Client: The target is YhbY, a ribosome assembly RNA-binding protein from Pseudomonadota: MLQITSLQRRELRARAHGLNPVVSIAENGLTEAVLKEIDVCLKAHELIKIRVYGESRDDRIAYYEQICEQLAAAQVQHIGKLLVVYRPAPADAAAVNSEKGQKSRRSAPRKTKRSFQG

The starting binder is a nanobody: EVQLVESGGGLVQAGGFLRLSCELRGSISSLYLMAWFRQAPGKEREFVAGMTSSGYTKEFVKGRFTISRDNAKSTVYLQMSSLKPEDTAIYFCARGDGDGVVLLEKFYDYWGRGTQVTVSS

Folding the sequences together gives this model.
């Protein structure tokens, strides 16, 4: 399971707030087809919402744990029947690790992400 | 008709080891989702180890129990080492018809009758 700091999790929650779910886990549960779809969505978007149908919170917790362990992703937030999952691309994962040292202060970016580099 | 046949249980002294086997017999030979659960006297059945056909594994008894499979023999193994008296239980093999969440009993469609493991101090 990918580990992220509390600061990273907070920032990802903020980014996820406006996202629409892109994958659903239906009554058949977390099948291999669903896991493959989640993997494809993480490669495309890095940060996604998953909608889980059904009433069992214990099932959703188990789904969340296995998704993130099996796909090497981070748990960001579990809200009702939604699971927010994050997996950066390998190059982005390296950037995330290098930011662990502390940087928001001395190099507080001008906030733009990649477009800031014209 | 699908049958899971466990073997390899028995009485062993603490610190010893056992290898449990679970053979899938009948009209189906594909292993798919496989797991071992155990139930000690007076306790609820609990997950021990499981694996998907894609190779994801989860093992709750850290560093002491390892799940593996042999697809050619339609057999799943639980290698148990450094056994302790608290490992005493009936060990059940379980199979699901497709991959799913290894921890959740609801994904397992077939269950073996269990094999007793008794660890003496």
């Amino acid at each position: 399971m990918l580990q992220i700091t509390s600061l990273q999790r907070r920032e990802l929650r903020a980014r996820a707030h406006g996202l629409n779910p892109v994958v659903s886990i239906a009554e058949n549960g977390l099948t291999e087809a669903v896991l493959k779809e989640i993997d494809v969505c993480l490669k495309a978007h890095e940060l996604i919402k998953i909608r889980v149908y059904g009433e069992s919170r214990d099932d959703r917790i188990a789904y969340y744990e296995q998704i993130c362990e099996q796909l090497a992703a981070a748990q960001v937030q579990h809200i009702g029947k939604l699971l927010v999952v994050y997996r950066p691309a390998p190059a982005d994962a390296a950037a995330v690790n290098s930011e662990k040292g502390q940087k928001s202060r001395r190099s507080a970016p001008r906030k733009t992400k990649r477009s800031f580099q014209g | 008709e699908v049958q899971l046949v466990e073997s390899g249980g028995g009485l062993v002294q603490a610190g010893g080891f056992l290898r449990l086997s679970c053979e899938l017999r009948g009209s189906i030979s594909s292993l798919y989702l496989m797991a071992w659960f155990r139930q000690a006297p007076g306790k609820e059945r609990e997950f021990v180890a499981g694996m998907t056909s894609s190779g994801y594994t989860k093992e709750f008894v850290k560093g002491r129990f390892t799940i593996s499979r042999d697809n050619a023999k339609s057999t799943v193994y639980l290698q148990m080492s450094s056994l302790k008296p608290e490992d005493t239980a009936i060990y059940f093999c379980a199979r699901g018809d497709g991959d799913g969440v290894v921890l959740l009993e609801k994904f397992y469609d077939y269950w073996g009758r269990g094999t007793q493991v008794t660890v003496s101090s």

Where do they meet?

Consultant: On a loop of the target, Asn28 to Thr31, and on helical residues: Glu32 and an acid-rich face running from Asp58 to Gln70. The nanobody reaches them through CDR2 and CDR3, and its numbering is sequential, not an antibody scheme. All the structures and binding changes here are computed, not measured. Each mutant is compared with the parent sequence, meaning the best design so far.

Client: Is it true that G100N would leave binding unaffected?

Consultant: No, predicted binding drops sharply. The binder's Gly100, in CDR3, hydrogen-bonds through its backbone to the target's Gln66. With asparagine there is no reliable model of the complex, so this loop may not readily accommodate the added side chain.

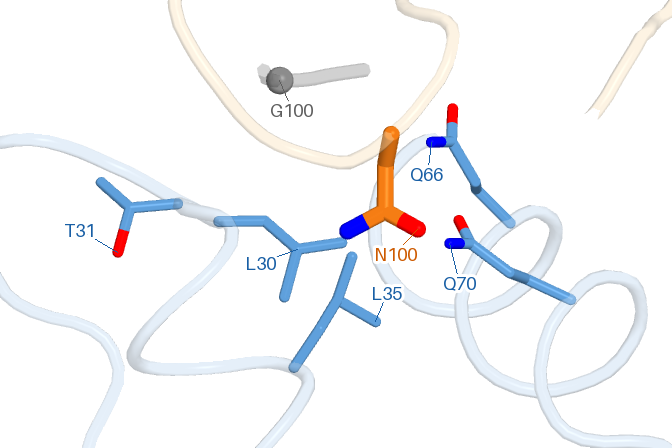
G100N overlaid on the parent's pose near the target's Leu30 and Gln66, with the old side chain gray, the new one orange and target residues blue. Each close-up shows one of several predicted models, with close polar atoms joined by dashes; the text goes by what most predictions agree on, which may be fewer bonds.

Client: Gain, loss or no change from L103R?

Consultant: A predicted gain. Leu103 in CDR3 only grazes the target's Glu65, whereas arginine forms a salt bridge with it and packs against Ala62. A long, positive side chain plausibly suits this acidic helix. This mutant becomes the parent sequence.

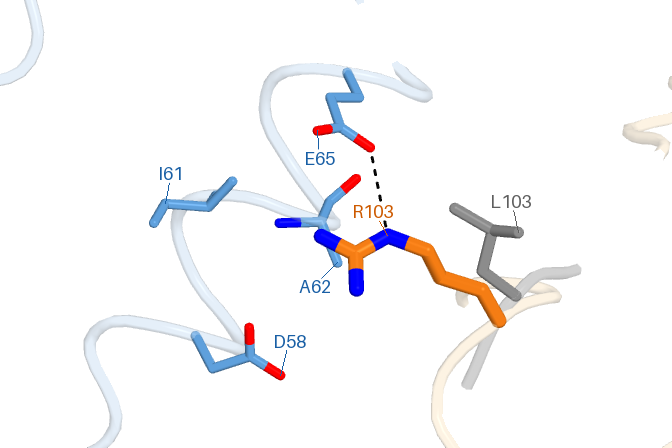
L103R beside the target's Ala62 and Glu65.

Client: Is Y56S+K58Y+G100L worse at binding than the parent sequence?

Consultant: Yes, far worse in the prediction. In CDR2, Tyr56 lies against the target's Gln66, Glu69 and Gln70 and hydrogen-bonds to Glu69; serine makes no lasting contact. Tyr58 trades lysine's salt bridge to Glu69 for a hydrogen bond and packing on Gln66. Leu100 settles against the target's Leu30, Thr31, Glu32 and Leu35. The pose shifts, and despite new polar contacts elsewhere, the binder's Val101 leaves Leu30, Ala62 and Tyr63. No one substitution can be singled out.

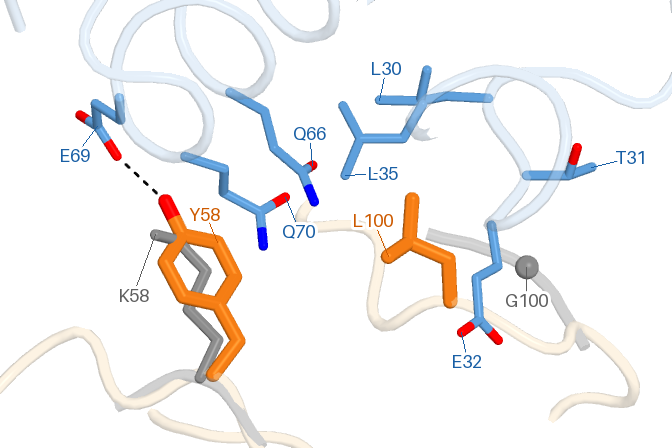
G100L and K58Y near the target's Leu30, Glu32, Gln66 and Glu69, with the old binder overlaid on the new pose.

Client: If we swap in G100N now that Arg103 is present, does the binder hold on any differently?

Consultant: Yes, it is predicted to lose much of its hold. Gly100's backbone bond to the target's Gln66 gives way to an uncertain pose, so Arg103 does not rescue the asparagine.

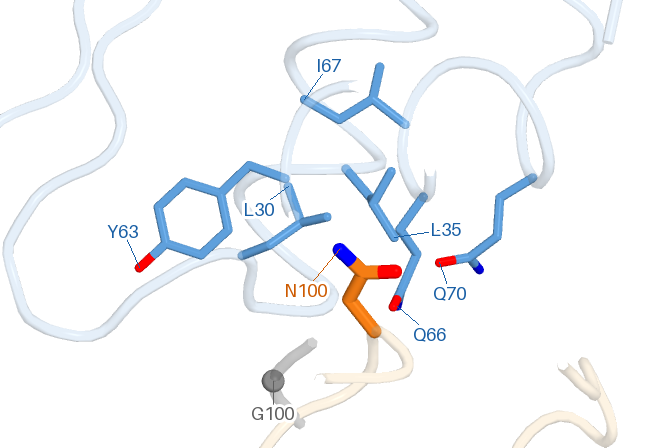
G100N overlaid on the parent's pose near the target's Leu30, Tyr63 and Gln66.

Client: Would Y56Q leave binding unaffected?

Consultant: No, computed binding falls steeply, and no dependable pose emerges. Glutamine can hydrogen-bond, but it lacks the broad ring that Tyr56 lays across the target's Gln66, Glu69 and Gln70. That packing probably matters.

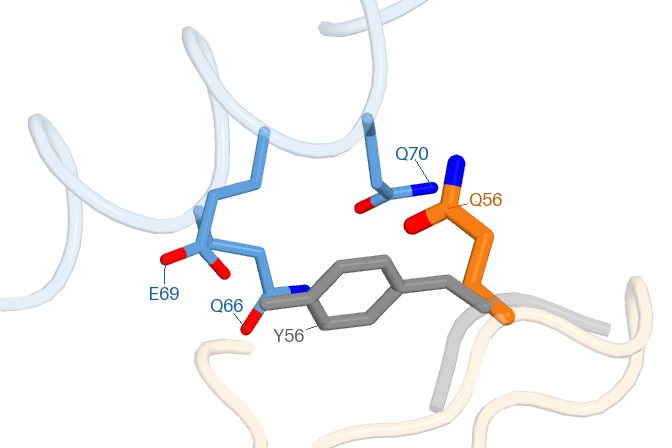
Y56Q overlaid on the parent's pose by the target's Gln66, Glu69 and Gln70.

Client: Gain, loss or no change from S53I+R103Y+L104F?

Consultant: A large predicted loss, with no trustworthy pose. Ser53 in CDR2 has no stable contact to give up, but tyrosine cannot keep Arg103's salt bridge to the target's Glu65. Phenylalanine also adds bulk where Leu104 fits against Asp59, Ala62 and Tyr63. Any of the three could contribute.

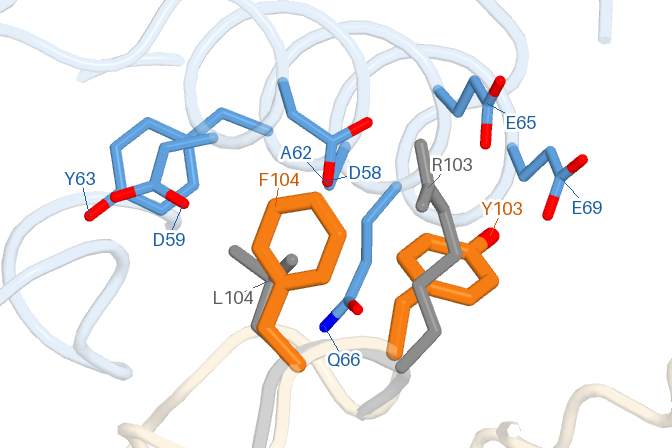
L104F and R103Y overlaid on the parent's pose near the target's Asp59, Ala62, Tyr63 and Glu65.

Client: Is G100L+V102E+R103Q worse than the parent sequence?

Consultant: Yes, much worse by prediction, and the binder's placement is unresolved. Gly100 and Val102 both make backbone hydrogen bonds to the target's Gln66, and Arg103 pairs with Glu65. Removing a positive charge and adding a negative one probably suits this acidic face poorly, though Leu100 may share the blame.

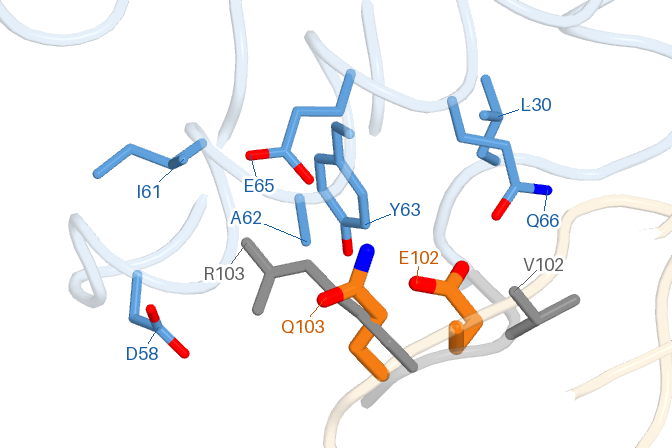
R103Q and V102E overlaid on the parent's pose near the target's Ala62, Glu65 and Gln66.

Client: With L104W, does the binder hold on any differently?

Consultant: Yes, its modelled hold is far weaker. Leu104 nestles against the target's Asp59, Ala62 and Tyr63, while tryptophan yields no convincing complex. The spot seems to want a particular shape, and extra hydrophobic bulk is no substitute.

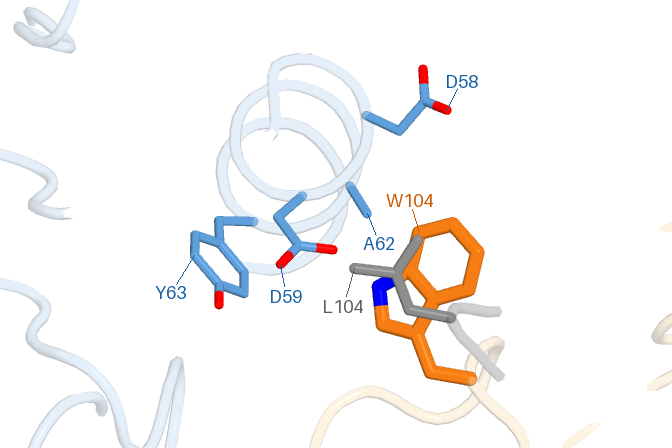
L104W near the target's Asp59, Ala62 and Tyr63.

Client: Is it true that D99P+G100S+R103K would make no difference?

Consultant: No, expected binding drops heavily, leaving no credible pose. Proline removes Asp99's negative charge from beside the target's Glu32, but it also constrains the backbone next to position 100, which bonds to Gln66. Lysine keeps Arg103's charge with less reach toward Glu65. These effects cannot be separated.

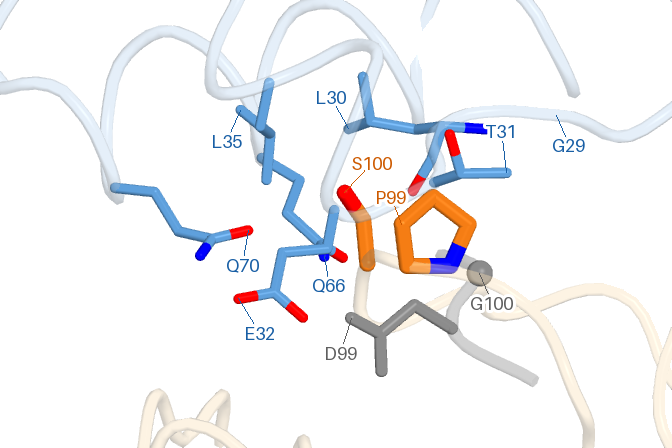
D99P and G100S overlaid on the parent's pose near the target's Leu30, Glu32 and Gln66.

Client: Gain, loss or no change from G98R?

Consultant: A gain, as computed. Neither glycine nor arginine at this CDR3 position keeps steady contact with the target, so the contacts do not explain it. Arginine might restrain the loop or favor the acidic site from a distance. It joins Arg103 in the parent sequence.

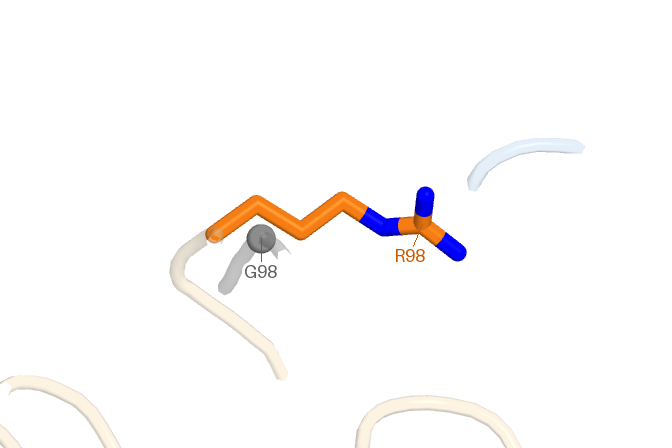
G98R, with no target residue close enough to be drawn.

Client: Is G100N+V101I+L104V worse than that parent?

Consultant: Yes, it is predicted to be far worse, with no settled pose. Val101 sits among the target's Leu30, Ala62, Tyr63 and Gln66, and Leu104 also covers Ala62 and Tyr63. Enlarging one and shortening the other could spoil the fit, but G100N, at the backbone bond to Gln66, may be enough by itself.

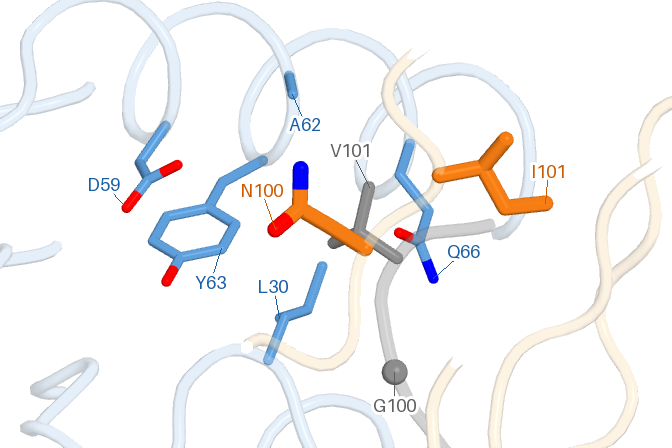
V101I and G100N near the target's Leu30, Ala62, Tyr63 and Gln66.

Client: If we swap in G100N alone, with both arginines present, does the hold change?

Consultant: Yes, the predicted hold weakens greatly. Once more, replacing the glycine that bonds to the target's Gln66 leaves the pose in doubt, even with Arg98 nearby.

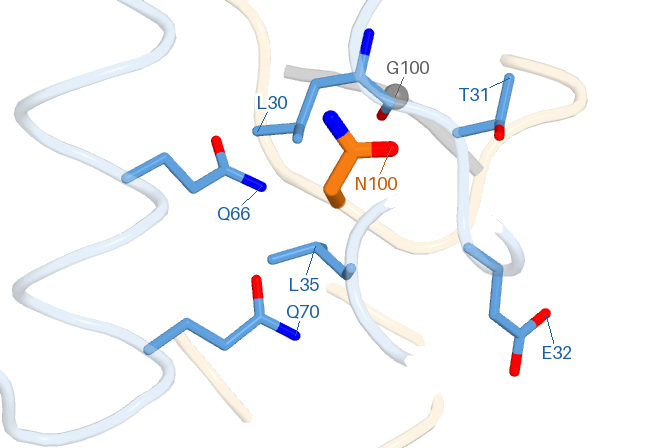
G100N overlaid on the parent's pose near the target's Leu30, Glu32 and Gln66.

Client: Would G100N+F107N+Y108F leave binding unaffected?

Consultant: No, predicted binding rises. Asn100 keeps the backbone bond to the target's Gln66, packs against Leu30 and hydrogen-bonds to the backbone of Asn28 and Leu30. Further along CDR3, Asn107 gives up phenylalanine's packing on Gly29 and Tyr63, and position 108 has no steady contact before or after. The binder's Leu104 and Lys106 also lose contact with Tyr63.

Since G100N alone fares badly on the same parent, one or both of its companions must matter. Perhaps removing the Phe107 ring lets the asparagine reach the target's loop. All three enter the parent sequence.

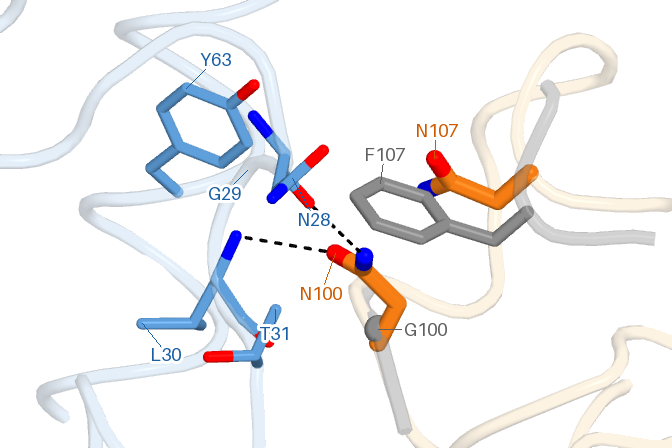
G100N and F107N by the target's Asn28, Gly29, Leu30 and Tyr63.

Client: Gain, loss or no change from Y56F+N100I+E105P?

Consultant: A heavy loss in the model, which cannot place the binder reliably. Phenylalanine lacks the hydroxyl Tyr56 offers the target's Glu69, and isoleucine lacks the amide Asn100 offers the backbone of Asn28 and Leu30. Glu105 has no lasting contact, though proline could distort CDR3. Their individual shares are unknown.

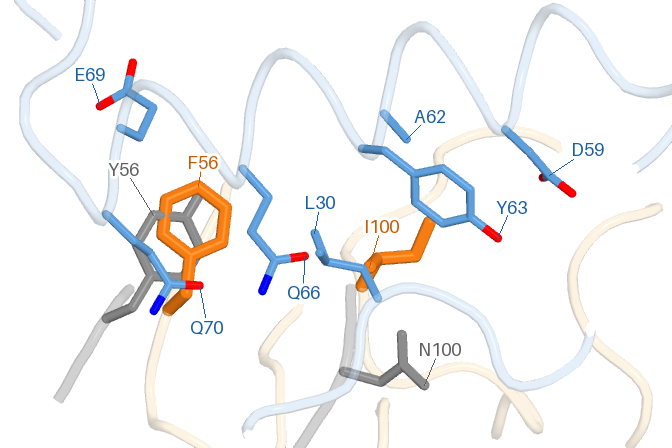
N100I and Y56F near the target's Leu30, Gln66, Glu69 and Gln70.

Client: Is S54G+Y56V+L104A worse than the parent sequence?

Consultant: Yes, far worse as modelled, with no clear pose. Ser54 in CDR2 only brushes the target's Gln70, but Tyr56 covers Gln66, Glu69 and Gln70, and Leu104 covers Asp59 and Ala62. Shrinking all three probably removes too much packing.

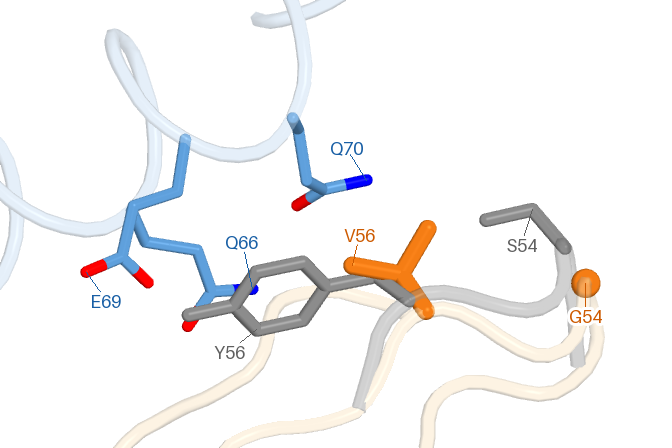
Y56V and S54G overlaid on the parent's pose by the target's Gln66, Glu69 and Gln70.

Client: If we go back to leucine with R103L, does the binder hold on differently?

Consultant: Yes, its predicted grip is much weaker. The salt bridge to the target's Glu65 and the packing on Ala62 disappear, and leucine merely skims Gln66. The binder's Ser54 and Val101 pick up contacts with Glu32, while Asn100 loses its bond to Asn28 and its packing on Leu30. Arg103 therefore seems to help position the whole loop.

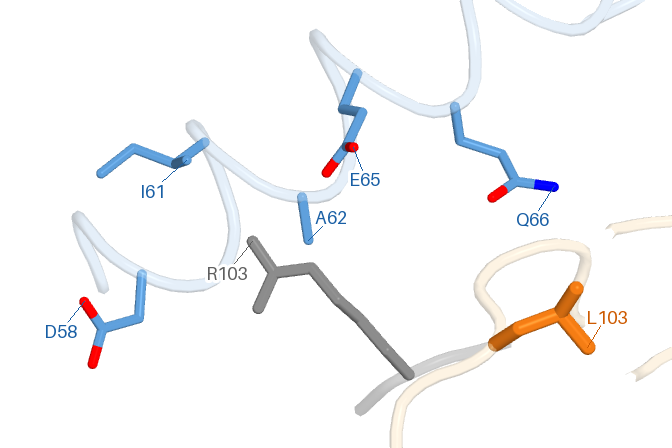
R103L near the target's Ala62, Glu65 and Gln66.

Client: Would Y56Q leave binding unaffected on this parent?

Consultant: No, computed binding again falls a long way, and the pose is uncertain. The remodelled CDR3 apparently cannot make up for losing tyrosine's contacts with the target's Gln66, Glu69 and Gln70.

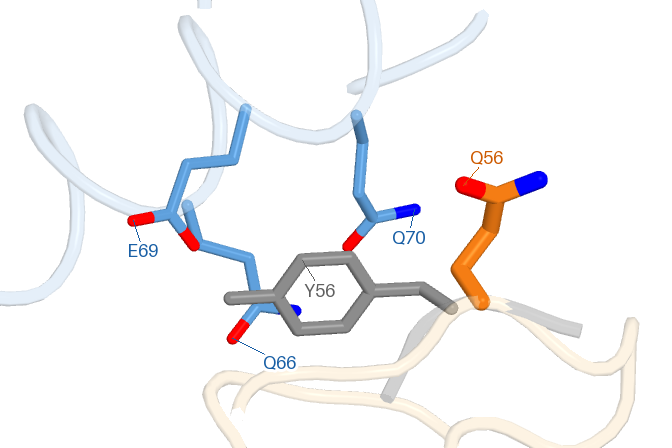
Y56Q by the target's Gln66, Glu69 and Gln70.

Client: Gain, loss or no change from S54N+D99S+L104D?

Consultant: A large expected loss, without a dependable complex. Ser54 has little contact to lose, and Ser99 removes a like charge near the target's Glu32. Asp104, however, puts an acid where leucine packs against Asp59 and Ala62. Repulsion there is a plausible cause, though it is not isolated.

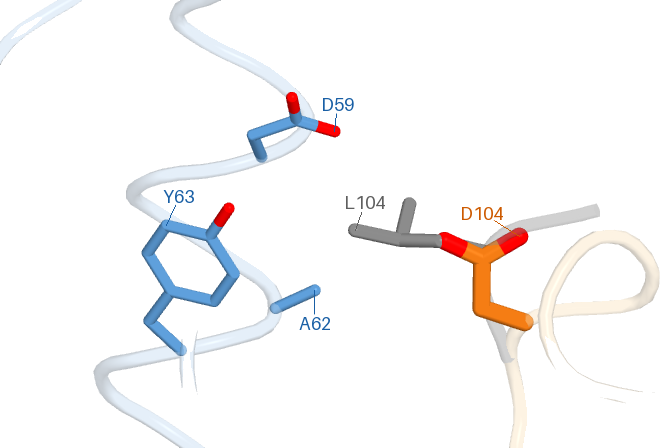
L104D near the target's Asp59, Ala62 and Tyr63.

Client: Is Y56W+K58L+L104Y worse than the parent sequence?

Consultant: Yes, the prediction is far worse. Trp56 still lies against the target's Gln66, Glu69 and Gln70 but drops the hydrogen bond to Glu69, and Leu58 loses the salt bridge to that same residue. Tyr104 packs against and hydrogen-bonds to Asp59 but leaves Ala62, and the binder's Val101 loses Ala62 and Gln66. The new bond apparently cannot offset these combined losses.

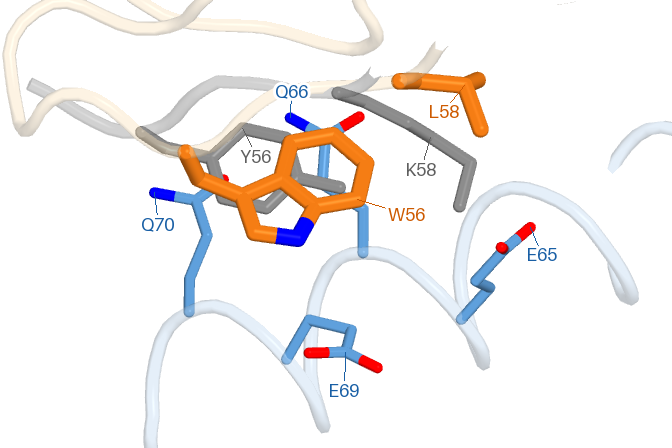
Y56W and K58L near the target's Glu65, Gln66, Glu69 and Gln70.

Client: Which design comes out best overall?

Consultant: The one carrying G98R+G100N+L103R+F107N+Y108F. It is predicted to bind far better than the start, with a confidently modelled interface: EVQLVESGGGLVQAGGFLRLSCELRGSISSLYLMAWFRQAPGKEREFVAGMTSSGYTKEFVKGRFTISRDNAKSTVYLQMSSLKPEDTAIYFCARGDRDNVVRLEKNFDYWGRGTQVTVSS

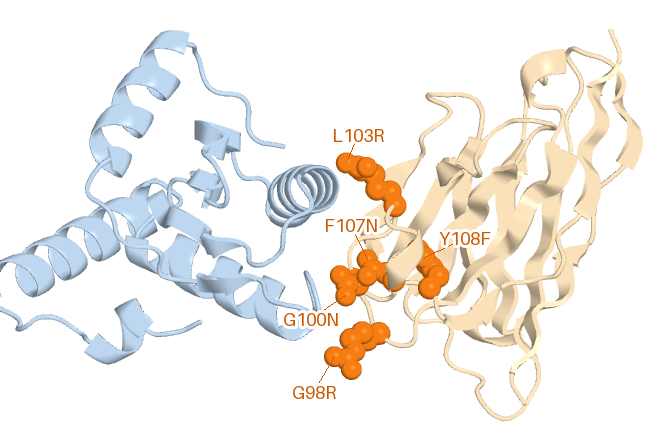
The whole final complex, with the target pale blue, the binder pale orange and the side chains that differ from the start as orange spheres.

Client: So what does this target want from a binder?

Consultant: The predictions favor positive side chains along its acidic helix: the binder's Lys58 at Glu69, Arg103 at Glu65 and Lys106 at Asp59. The evidence is firmest for Arg103, which is changed alone in both directions. Arg98 also helps, for no reason visible in the contacts.

Between those charges, they favor close packing. The binder's Tyr56 supplies a ring across Gln66, Glu69 and Gln70 and a hydrogen bond to Glu69. Val101 and Leu104 supply modest aliphatic side chains around the target's Ala62, while the backbone at binder positions 100 and 102 bonds to Gln66. Asn100 adds hydrogen bonds to the target's loop, but is favored only in the company of F107N+Y108F.

The things to avoid are G100N by itself, glutamine at 56, leucine at 103 and tryptophan at 104. Mutants that add acids to CDR3 or remove Lys58 also fare badly in the predictions, though always alongside other substitutions.